A binder for this site has to cover a mixed surface, where proline, alanine, leucine and small polar serines lie beside exposed backbone and charged arginines and glutamates. The chemical problem is to bury the nonpolar groups without leaving the polar ones short of partners. The target is an aminoacyl-tRNA synthetase class I anticodon-binding domain-containing protein from Thermoleophilia.

Target sequence: MDSDAPVRLARAREALAGVEPFDGDHVEAVLRTLPDELGVKGKQVFQPIRVAISGGTVSPGIFESLAALGRDESLARIDAALERAGSSAGATRGDA

Starting minibinder, 63 residues: SPFYYENDLTRKESEEEMRKLMEGAEEIEKMGLSMSQLIKVYLVAVKFPGLSAFEIVKKYILN

Modelled complex:
Amino acid sequence: MDSDAPVRLARAREALAGVEPFDGDHVEAVLRTLPDELGVKGKQVFQPIRVAISGGTVSPGIFESLAALGRDESLARIDAALERAGSSAGATRGDA
Amino acid sequence: SPFYYENDLTRKESEEEMRKLMEGAEEIEKMGLSMSQLIKVYLVAVKFPGLSAFEIVKKYILN
């Protein structure tokens, strides 16, 4: 996960939390707004999510995967991925 | 979406990946699962490698 992927993943987490109903079409509609809002390619939004829920960069279709897991499990896996990314920032370097 | 097709597994590919992860995964083809159910089996197997197909279906599909 590159250094900006946690930021994009956190933004996706926020967007997914509000999706109702939590099905493939509504999940897709919300997530598709994010690449343009963040100024990135779609892959830069969707691959961090795919890694969070499936452990790899290749998996079943991502919107269908989120819908199949449901909101709670999807968010739990994203939260776990964000926790792992945050734990790498433990070294103190000065300035702060 | 054209951004996701390269990385999206088909049903057959998902079944093959499950065969690598868990005991009895080849039986999934016989169960007549919907694509949504198949995807959920796959995602459980990724998180809990080594669970059998029977255990996953019983706990996560039929409940």
């Amino acid at each position: 996960m590159d250094s900006d992927a946690p930021v994009r993943l956190a933004r996706a987490r926020e967007a997914l939390a509000g999706v109702e109903p939590f099905d493939g079409d509504h999940v897709e509609a919300v997530l598709r707004t994010l690449p343009d809002e963040l100024g990135v390619k779609g892959k830069q939004v969707f691959q961090p999510i795919r890694v969070a829920i499936s452990g790899g960069t290749v998996s079943p279709g991502i919107f269908e995967s989120l819908a199949a897991l449901g909101r709670d499990e999807s968010l739990a896996r994203i939260d776990a991925a964000l926790e792992r990314a945050g734990s790498s920032a433990g070294a103190t370097r000065g300035d702060a | 979406s054209p951004f996701y097709y390269e990385n999206d597994l088909t049903r057959k590919e998902s079944e093959e990946e499950m065969r690598k992860l868990m005991e009895g995964a080849e039986e999934i083809e016989k169960m007549g699962l919907s694509m949504s159910q198949l995807i959920k089996v796959y995602l459980v197997a990724v998180k809990f490698p080594g669970l059998s197909a029977f255990e996953i279906v019983k706990k996560y599909i039929l409940n």

All structures and effects described here are computed, and none is measured by experiment.

In the starting model, the binder loop from Asn7 to Leu9 runs along target residues Thr57 to Gly61, with binder Asp8 forming a salt bridge to target Arg50. The binder's fourth helix presents Ile39, Lys40, Tyr42, Leu43, Val46 and Lys47 to the adjoining surface. Each step applies one or two swaps to the template, the best design up to that point.

Making S1E and L43W together sharply decreases the binder's predicted affinity. Binder Ser1 has no lasting contact, whereas Leu43 nestles among target Ser54, Ser65 and Leu69 and hydrogen-bonds through its backbone to target Arg77. The variant cannot be placed reliably on the target. An indole may be too large for this space, although the swaps are not tested separately.

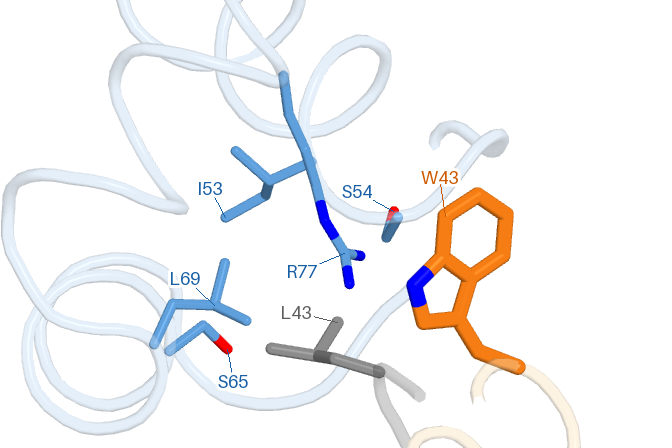
L43W is overlaid on the template's pose near target Ser54, Ser65, Leu69 and Arg77, with the old side chain gray, the new one orange and target residues blue. Here and below, any dashes link polar atoms that lie close in one sampled model; the discussion ignores those that don't recur across predictions.

The modeled complex suggests that L9M loosens binding. Like leucine, methionine at this loop position lies against target Val58, Ser59 and Pro60 and keeps the main-chain hydrogen bond with Ser59. The contacts do not explain the loss, though a more flexible side chain may cost more to hold still.

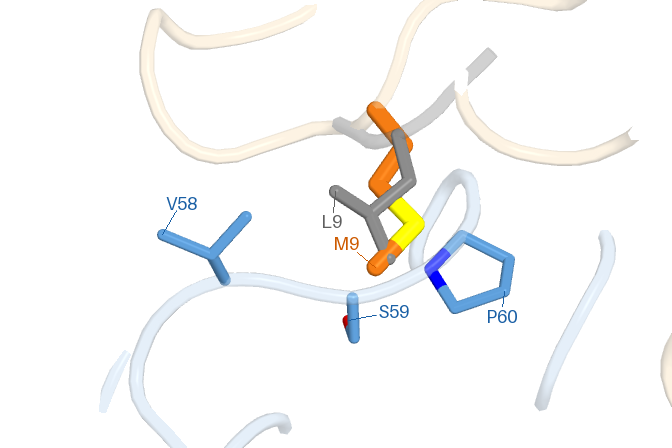
L9M is shown beside target Val58, Ser59 and Pro60.

With I39L and L43F, predicted binding goes down steeply. In the template, Ile39 touches target Pro60, Glu64, Ser65 and Ala68, one helical turn from binder Leu43. The variant has no dependable bound arrangement. Both swaps keep hydrophobic character, which suggests that shape matters at one or both positions.

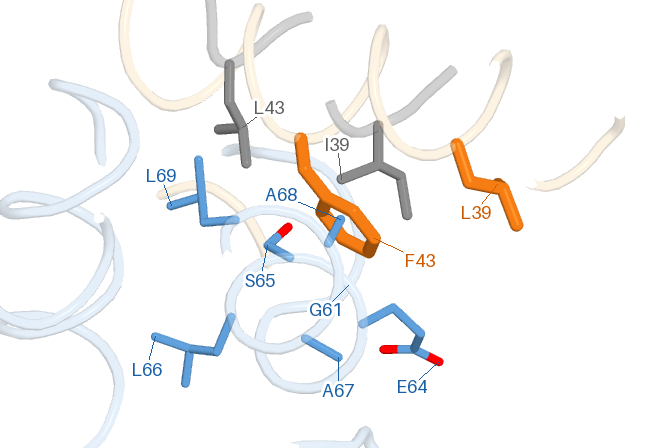
I39L and L43F are overlaid on the template's pose near target Glu64, Ser65, Ala68 and Leu69.

The pair S36M and V46S greatly decreases predicted affinity. On the binder's fourth helix, Ser36 only grazes target Ala68, while Val46 rests on target Ser54. Losing valine's nonpolar surface is a plausible cause, but the variant's placement is uncertain and the methionine may contribute.

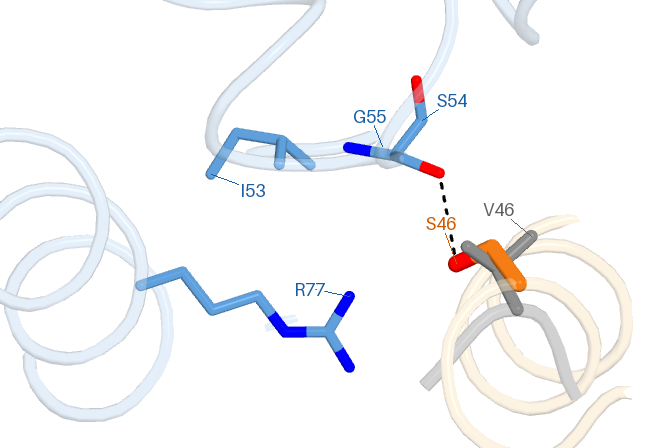
V46S is shown with target Ile53, Ser54, Gly55 and Arg77.

Modeling suggests that L9F with L43V loosens binding severely. These swaps replace the binder leucines facing target Val58 to Pro60 and target Ser54, Ser65 and Leu69, and no credible complex results. The ring may crowd the loop, or the shorter valine may fail to reach its partners.

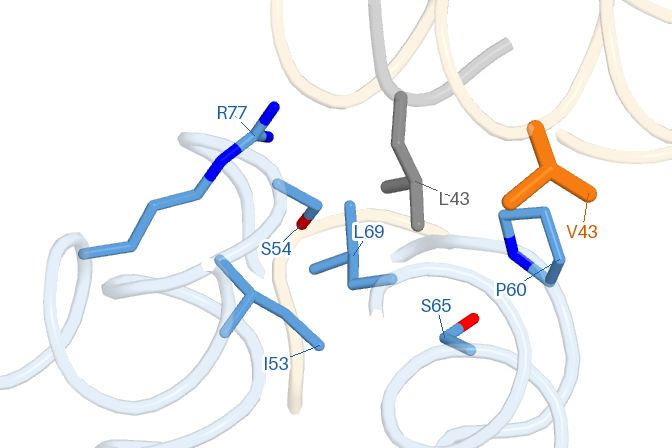
L43V is overlaid on the template's pose near target Ser54, Pro60, Ser65 and Leu69.

Computed binding falls a long way with I39A and K40R. Alanine removes most of the binder side chain that spans target Pro60 to Ala68, while arginine keeps the charge of a lysine that leans on target Ala68. The truncation is the more drastic change chemically, but the model gives no trustworthy new contacts to confirm its role.

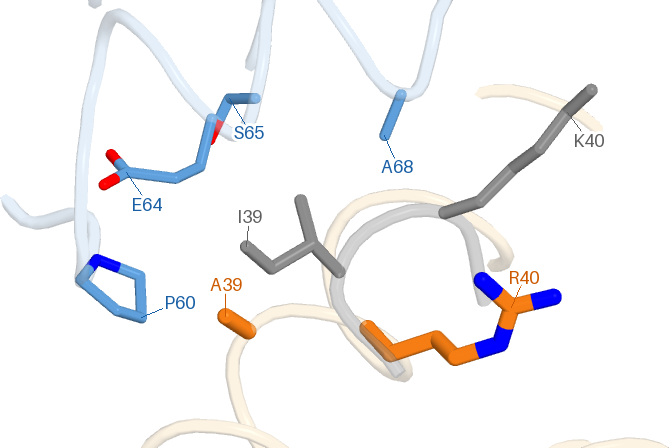
I39A and K40R are shown with target Pro60, Glu64, Ser65 and Ala68.

Combining Y4D and V46Y strongly decreases predicted affinity. Binder Tyr4, in the first helix, lies against target Phe63 in the template, and Val46 meets target Ser54. The variant finds no well-defined position, possibly because tyrosine needs much more room than valine.

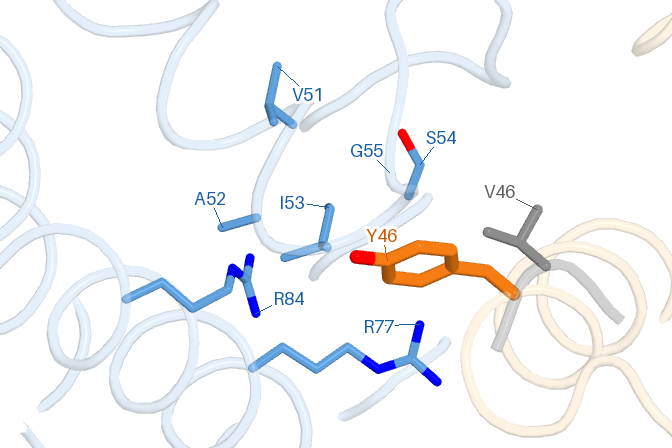
V46Y is shown with target Ile53, Ser54, Arg77 and Arg84.

The model suggests that Y4D paired with L62F tightens binding. Binder residue 4 gives up its contact with target Phe63 and gains no stable replacement, and binder residue 62 has no persistent contact before or after. The contacts therefore leave the gain unexplained. Since Asp4 is tolerated here, V46Y is the likelier cause of the preceding loss. Y4D and L62F both enter the template.

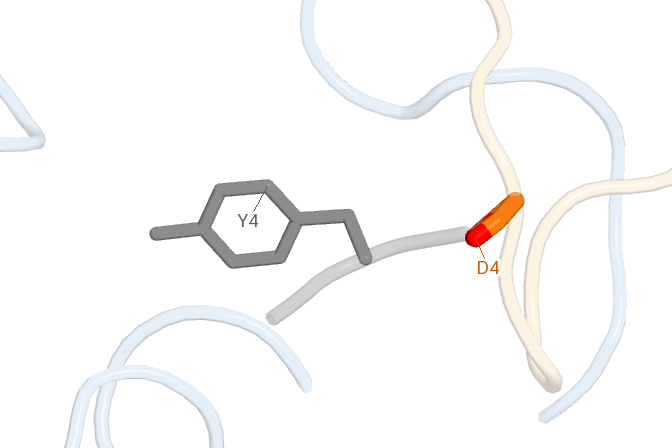
Y4D is shown with the old binder overlaid on the new pose and no target residue close enough to draw.

With S1P and F3Y, expected binding drops sharply. Neither original binder residue engages the target consistently. Afterward, Pro1 brushes target Arg32 and Asp36, and Tyr3 lies against target Phe46, Ile62 and Phe63. These additions do not account for the decline, and they show that more contact need not mean a better design.

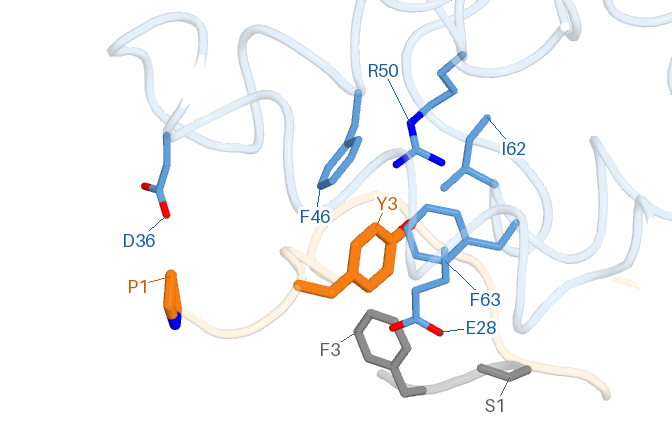
F3Y and S1P are shown near target Asp36, Phe46, Ile62 and Phe63, with the old binder overlaid on the new pose.

Introducing L9K and K40R greatly lowers predicted affinity. Binder Lys40 only skims target Ala68 in this template, while Leu9 covers target Val58, Ser59 and Pro60. The variant yields no reliable complex. Placing a charge on that largely nonpolar patch is probably costly, although K40R may share responsibility.

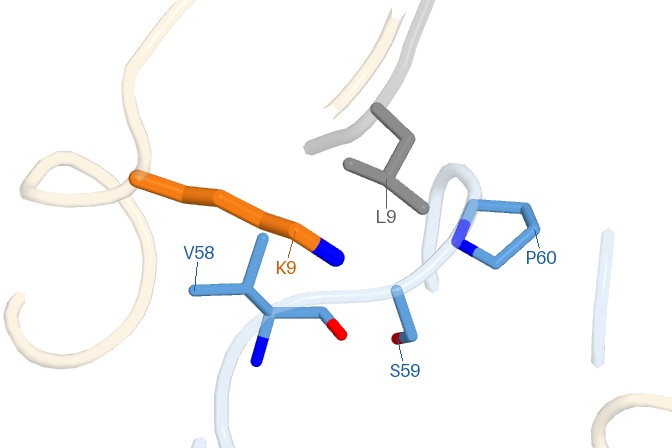
L9K is overlaid on the template's pose beside target Val58, Ser59 and Pro60.

The modeled complex indicates that S14I tightens binding. Serine, in the binder's second helix, scarcely reaches target Pro60, whereas isoleucine settles against it. The gain plausibly comes from burying more of a nonpolar ring already flanked by binder Leu9, Ile39 and Tyr42. Elsewhere, binder Asp4 gains a salt bridge and a backbone hydrogen bond to target Arg50, and binder Ile39 loses touch with target Glu64 and Ala68. S14I is carried forward.

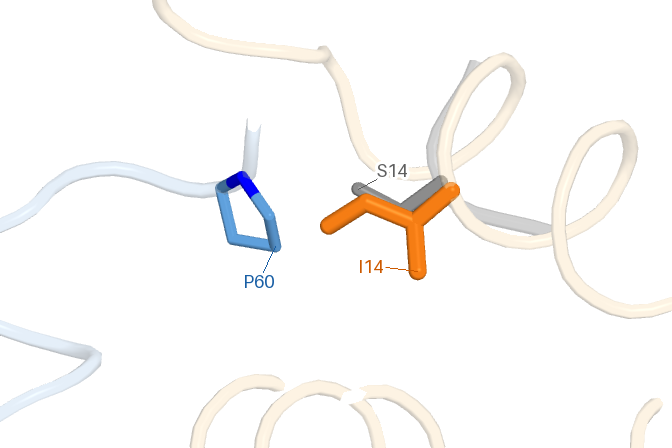
S14I is shown beside target Pro60.

Predicted binding goes up with F3Q and M18L. Binder Phe3 has only a glancing contact with target Lys43, and neither Gln3 nor either side chain at binder position 18 holds a lasting one. Meanwhile, binder Asp4 exchanges its bonds to target Arg50 for a salt bridge with target Arg32. The benefit may be indirect, through the seating of the first helix, and cannot be assigned to either swap. Both join the template.

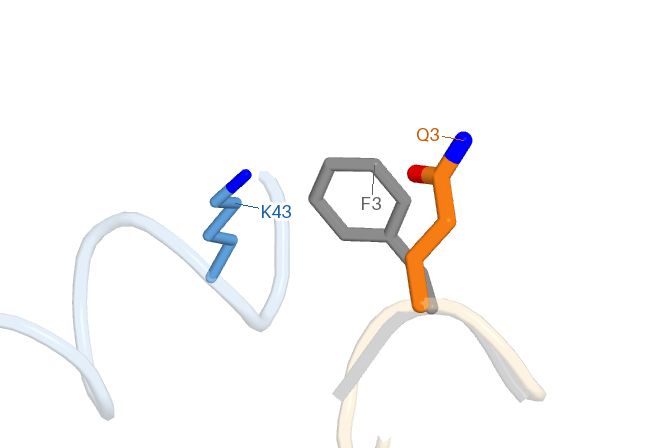
F3Q is shown beside target Lys43.

On its own, L43A drastically decreases predicted affinity. A methyl group is unlikely to span target Ser54, Ser65 and Leu69 as leucine does, and the binder no longer docks convincingly. This step isolates binder position 43 and points to the leucine side chain as an anchor.

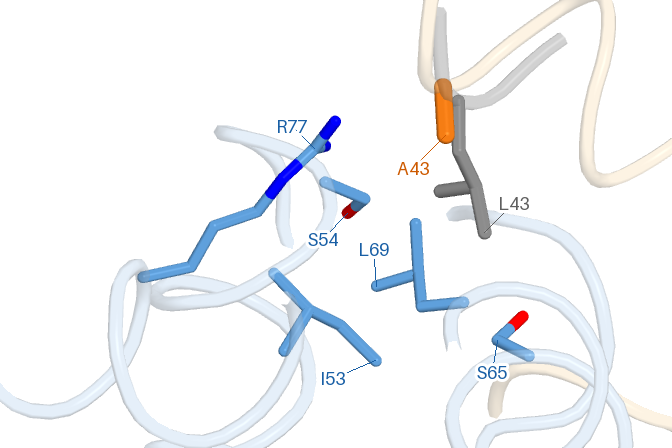
L43A is overlaid on the template's pose near target Ser54, Ser65, Leu69 and Arg77.

Applied to the current template, I39A and K40R again loosen modeled binding greatly. This time the contacts are interpretable: binder Ala39 still touches target Pro60 but loses Ser65. Binder Arg40 stays against target Ala68 and adds a hydrogen bond to its backbone, and binder Asn7 gains contact with target Gln47. One reading is that these additions cannot repay the space vacated by isoleucine, though arginine itself may be unfavorable.

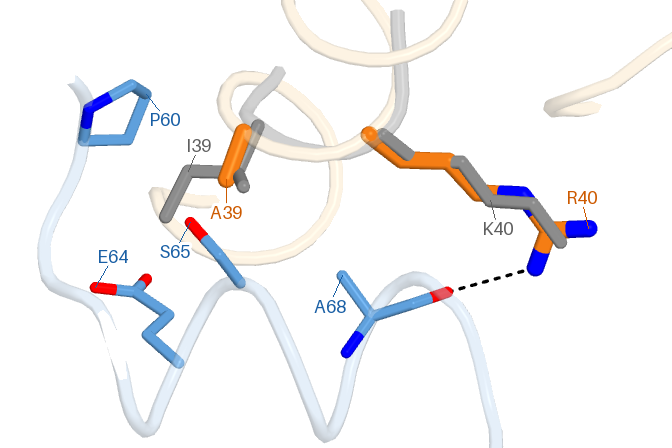
I39A and K40R are shown near target Pro60, Glu64, Ser65 and Ala68.

With I39F and K47R, computed binding goes far down. Binder Phe39 keeps target Pro60 and Ser65 and extends to Gly61 and Glu64. Binder Arg47 remains against target Arg77 but lacks the salt bridge that lysine makes with target Glu73. Either the bulk of the ring or the lost charge pair could be responsible.

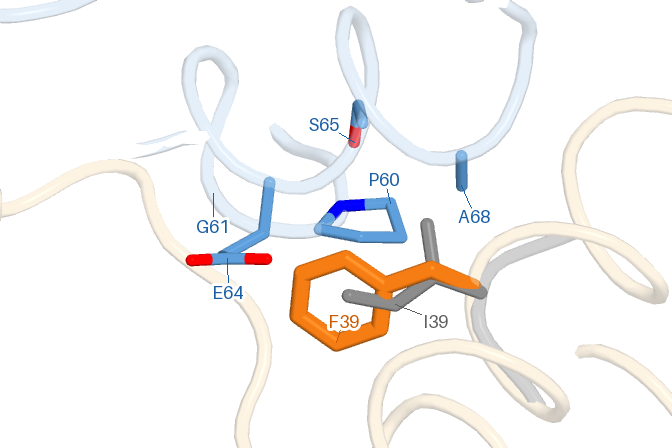
I39F is shown with target Pro60, Gly61, Glu64, Ser65 and Ala68.

Together, S1V and L9M decrease predicted affinity. Binder residue 1 grazes target Arg32 in both forms, and Met9 reproduces leucine's contacts with target Val58, Ser59 and Pro60. The contacts offer no explanation, but the result agrees with that of L9M alone.

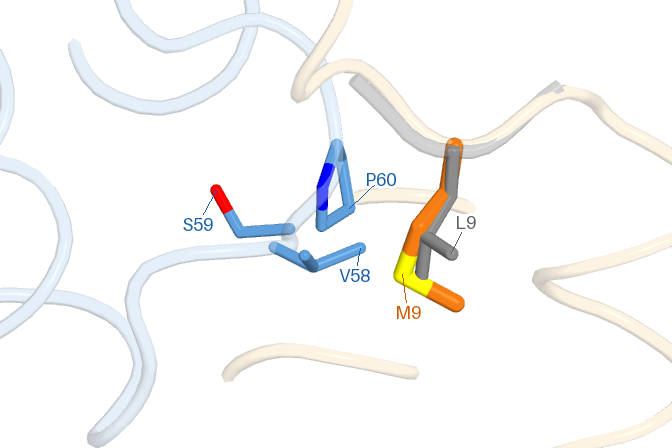
L9M is shown against target Val58, Ser59 and Pro60.

The model suggests that I39L alone loosens binding. The binder's new leucine retains target Pro60 but touches Glu64 in place of Ser65. Because the two side chains are isomers, the loss implies that the position of the branch matters, with isoleucine fitting this surface better.

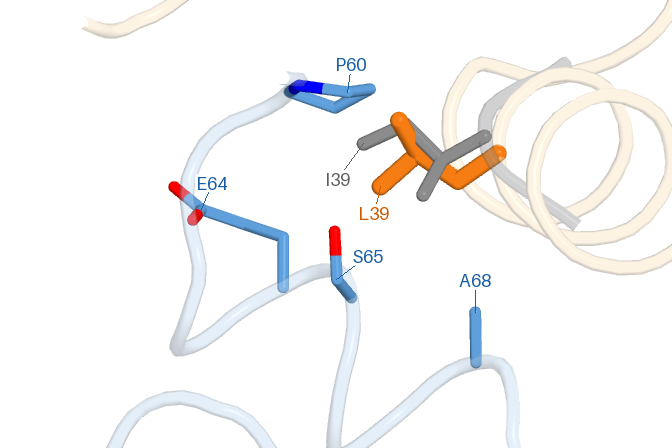
I39L is shown with target Pro60, Glu64, Ser65 and Ala68.

Expected binding falls steeply with L43I and K47R. Binder Ile43 keeps target Ser65 and Leu69 and adds Ala68, but loses Ser54 and the backbone hydrogen bond to Arg77. Binder Arg47 hydrogen-bonds to the backbone of target Leu69 and touches Glu73 without a salt bridge. Binder Val46 also leaves target Ser54, binder Ile39 shifts from target Ser65 to Glu64, and binder Asn7 meets target Gln47. The pattern suggests that the fourth helix has slipped, through either swap or both.

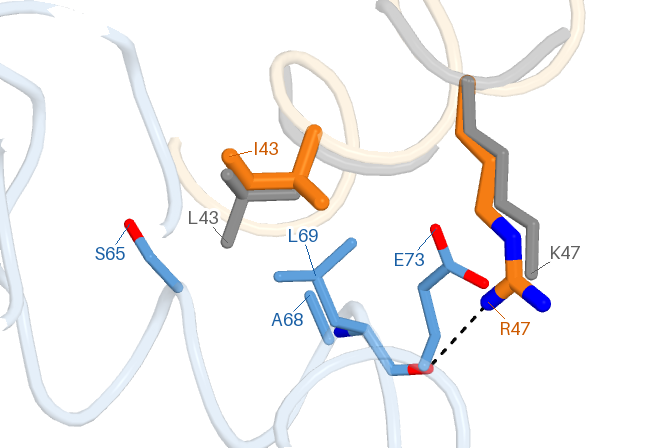
L43I and K47R are shown near target Ser65, Ala68, Leu69 and Glu73, with the old binder overlaid on the new pose.

The S36K swap leaves predicted affinity essentially unaltered. Lysine makes fuller contact with target Ala68 than serine does, and binder Ile39 regains contact with the same residue. Covering this alanine appears to add little, and the template stays as it is.

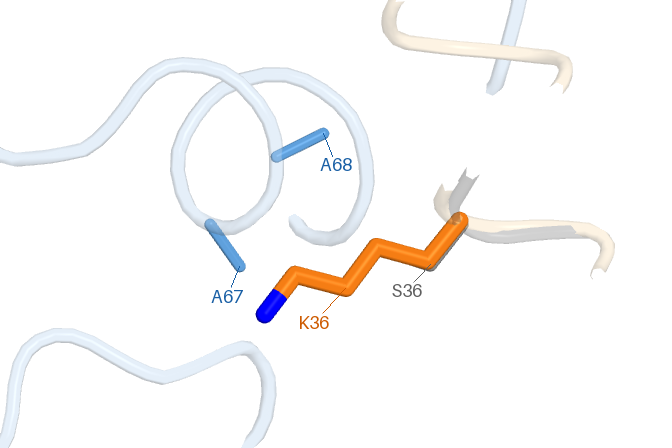
S36K is shown beside target Ala67 and Ala68.

The best design carries F3Q, Y4D, S14I, M18L and L62F. It is predicted to bind far better than the starting design, and its interface is modeled with confidence.

Final sequence: SPQDYENDLTRKEIEEELRKLMEGAEEIEKMGLSMSQLIKVYLVAVKFPGLSAFEIVKKYIFN

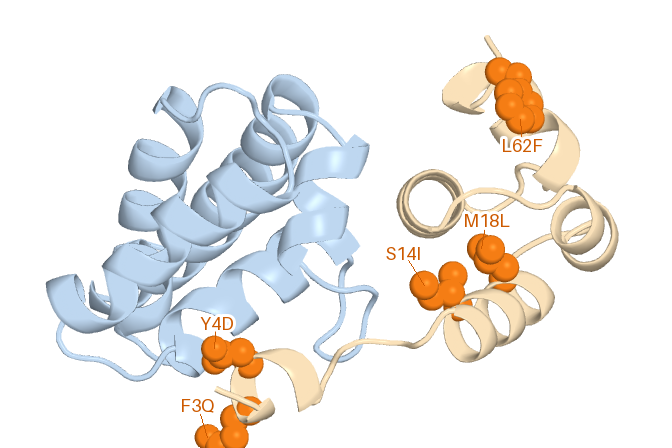
The final complex is shown with the target pale blue, the binder pale orange and the side chains that differ from the start as orange spheres.

The predictions favor a binder that surrounds target Pro60 with well-fitted, largely nonpolar side chains: Leu9, Ile14, Ile39 and Tyr42. They also favor binder Leu43 among target Ser54, Ser65 and Leu69. A compact Val46 against target Ser54 and a Lys47 paired with target Glu73 appear worth keeping, although both are changed only alongside other swaps.

Around this core, the favored design offers polar partners. Binder Asn7 and Leu9 pair with the backbone of target Ser59, and binder Tyr5 hydrogen-bonds to target Glu28 and Arg32. The binder's acidic Asp4, Glu6 and Asp8 meet target Arg32, Lys43 and Arg50, respectively. Binder positions 5 to 8 and 42 are never varied, so their roles rest on the modeled structure alone.

The predictions most directly disfavor methionine at binder position 9, leucine at 39 and alanine at 43. Paired swaps also caution against a charge or ring at 9, a change of size at 39 or 46, the other replacements tried at 43, and arginine at 40 or 47. Overall, they favor keeping the shapes of the core side chains and adding nonpolar cover beside target Pro60.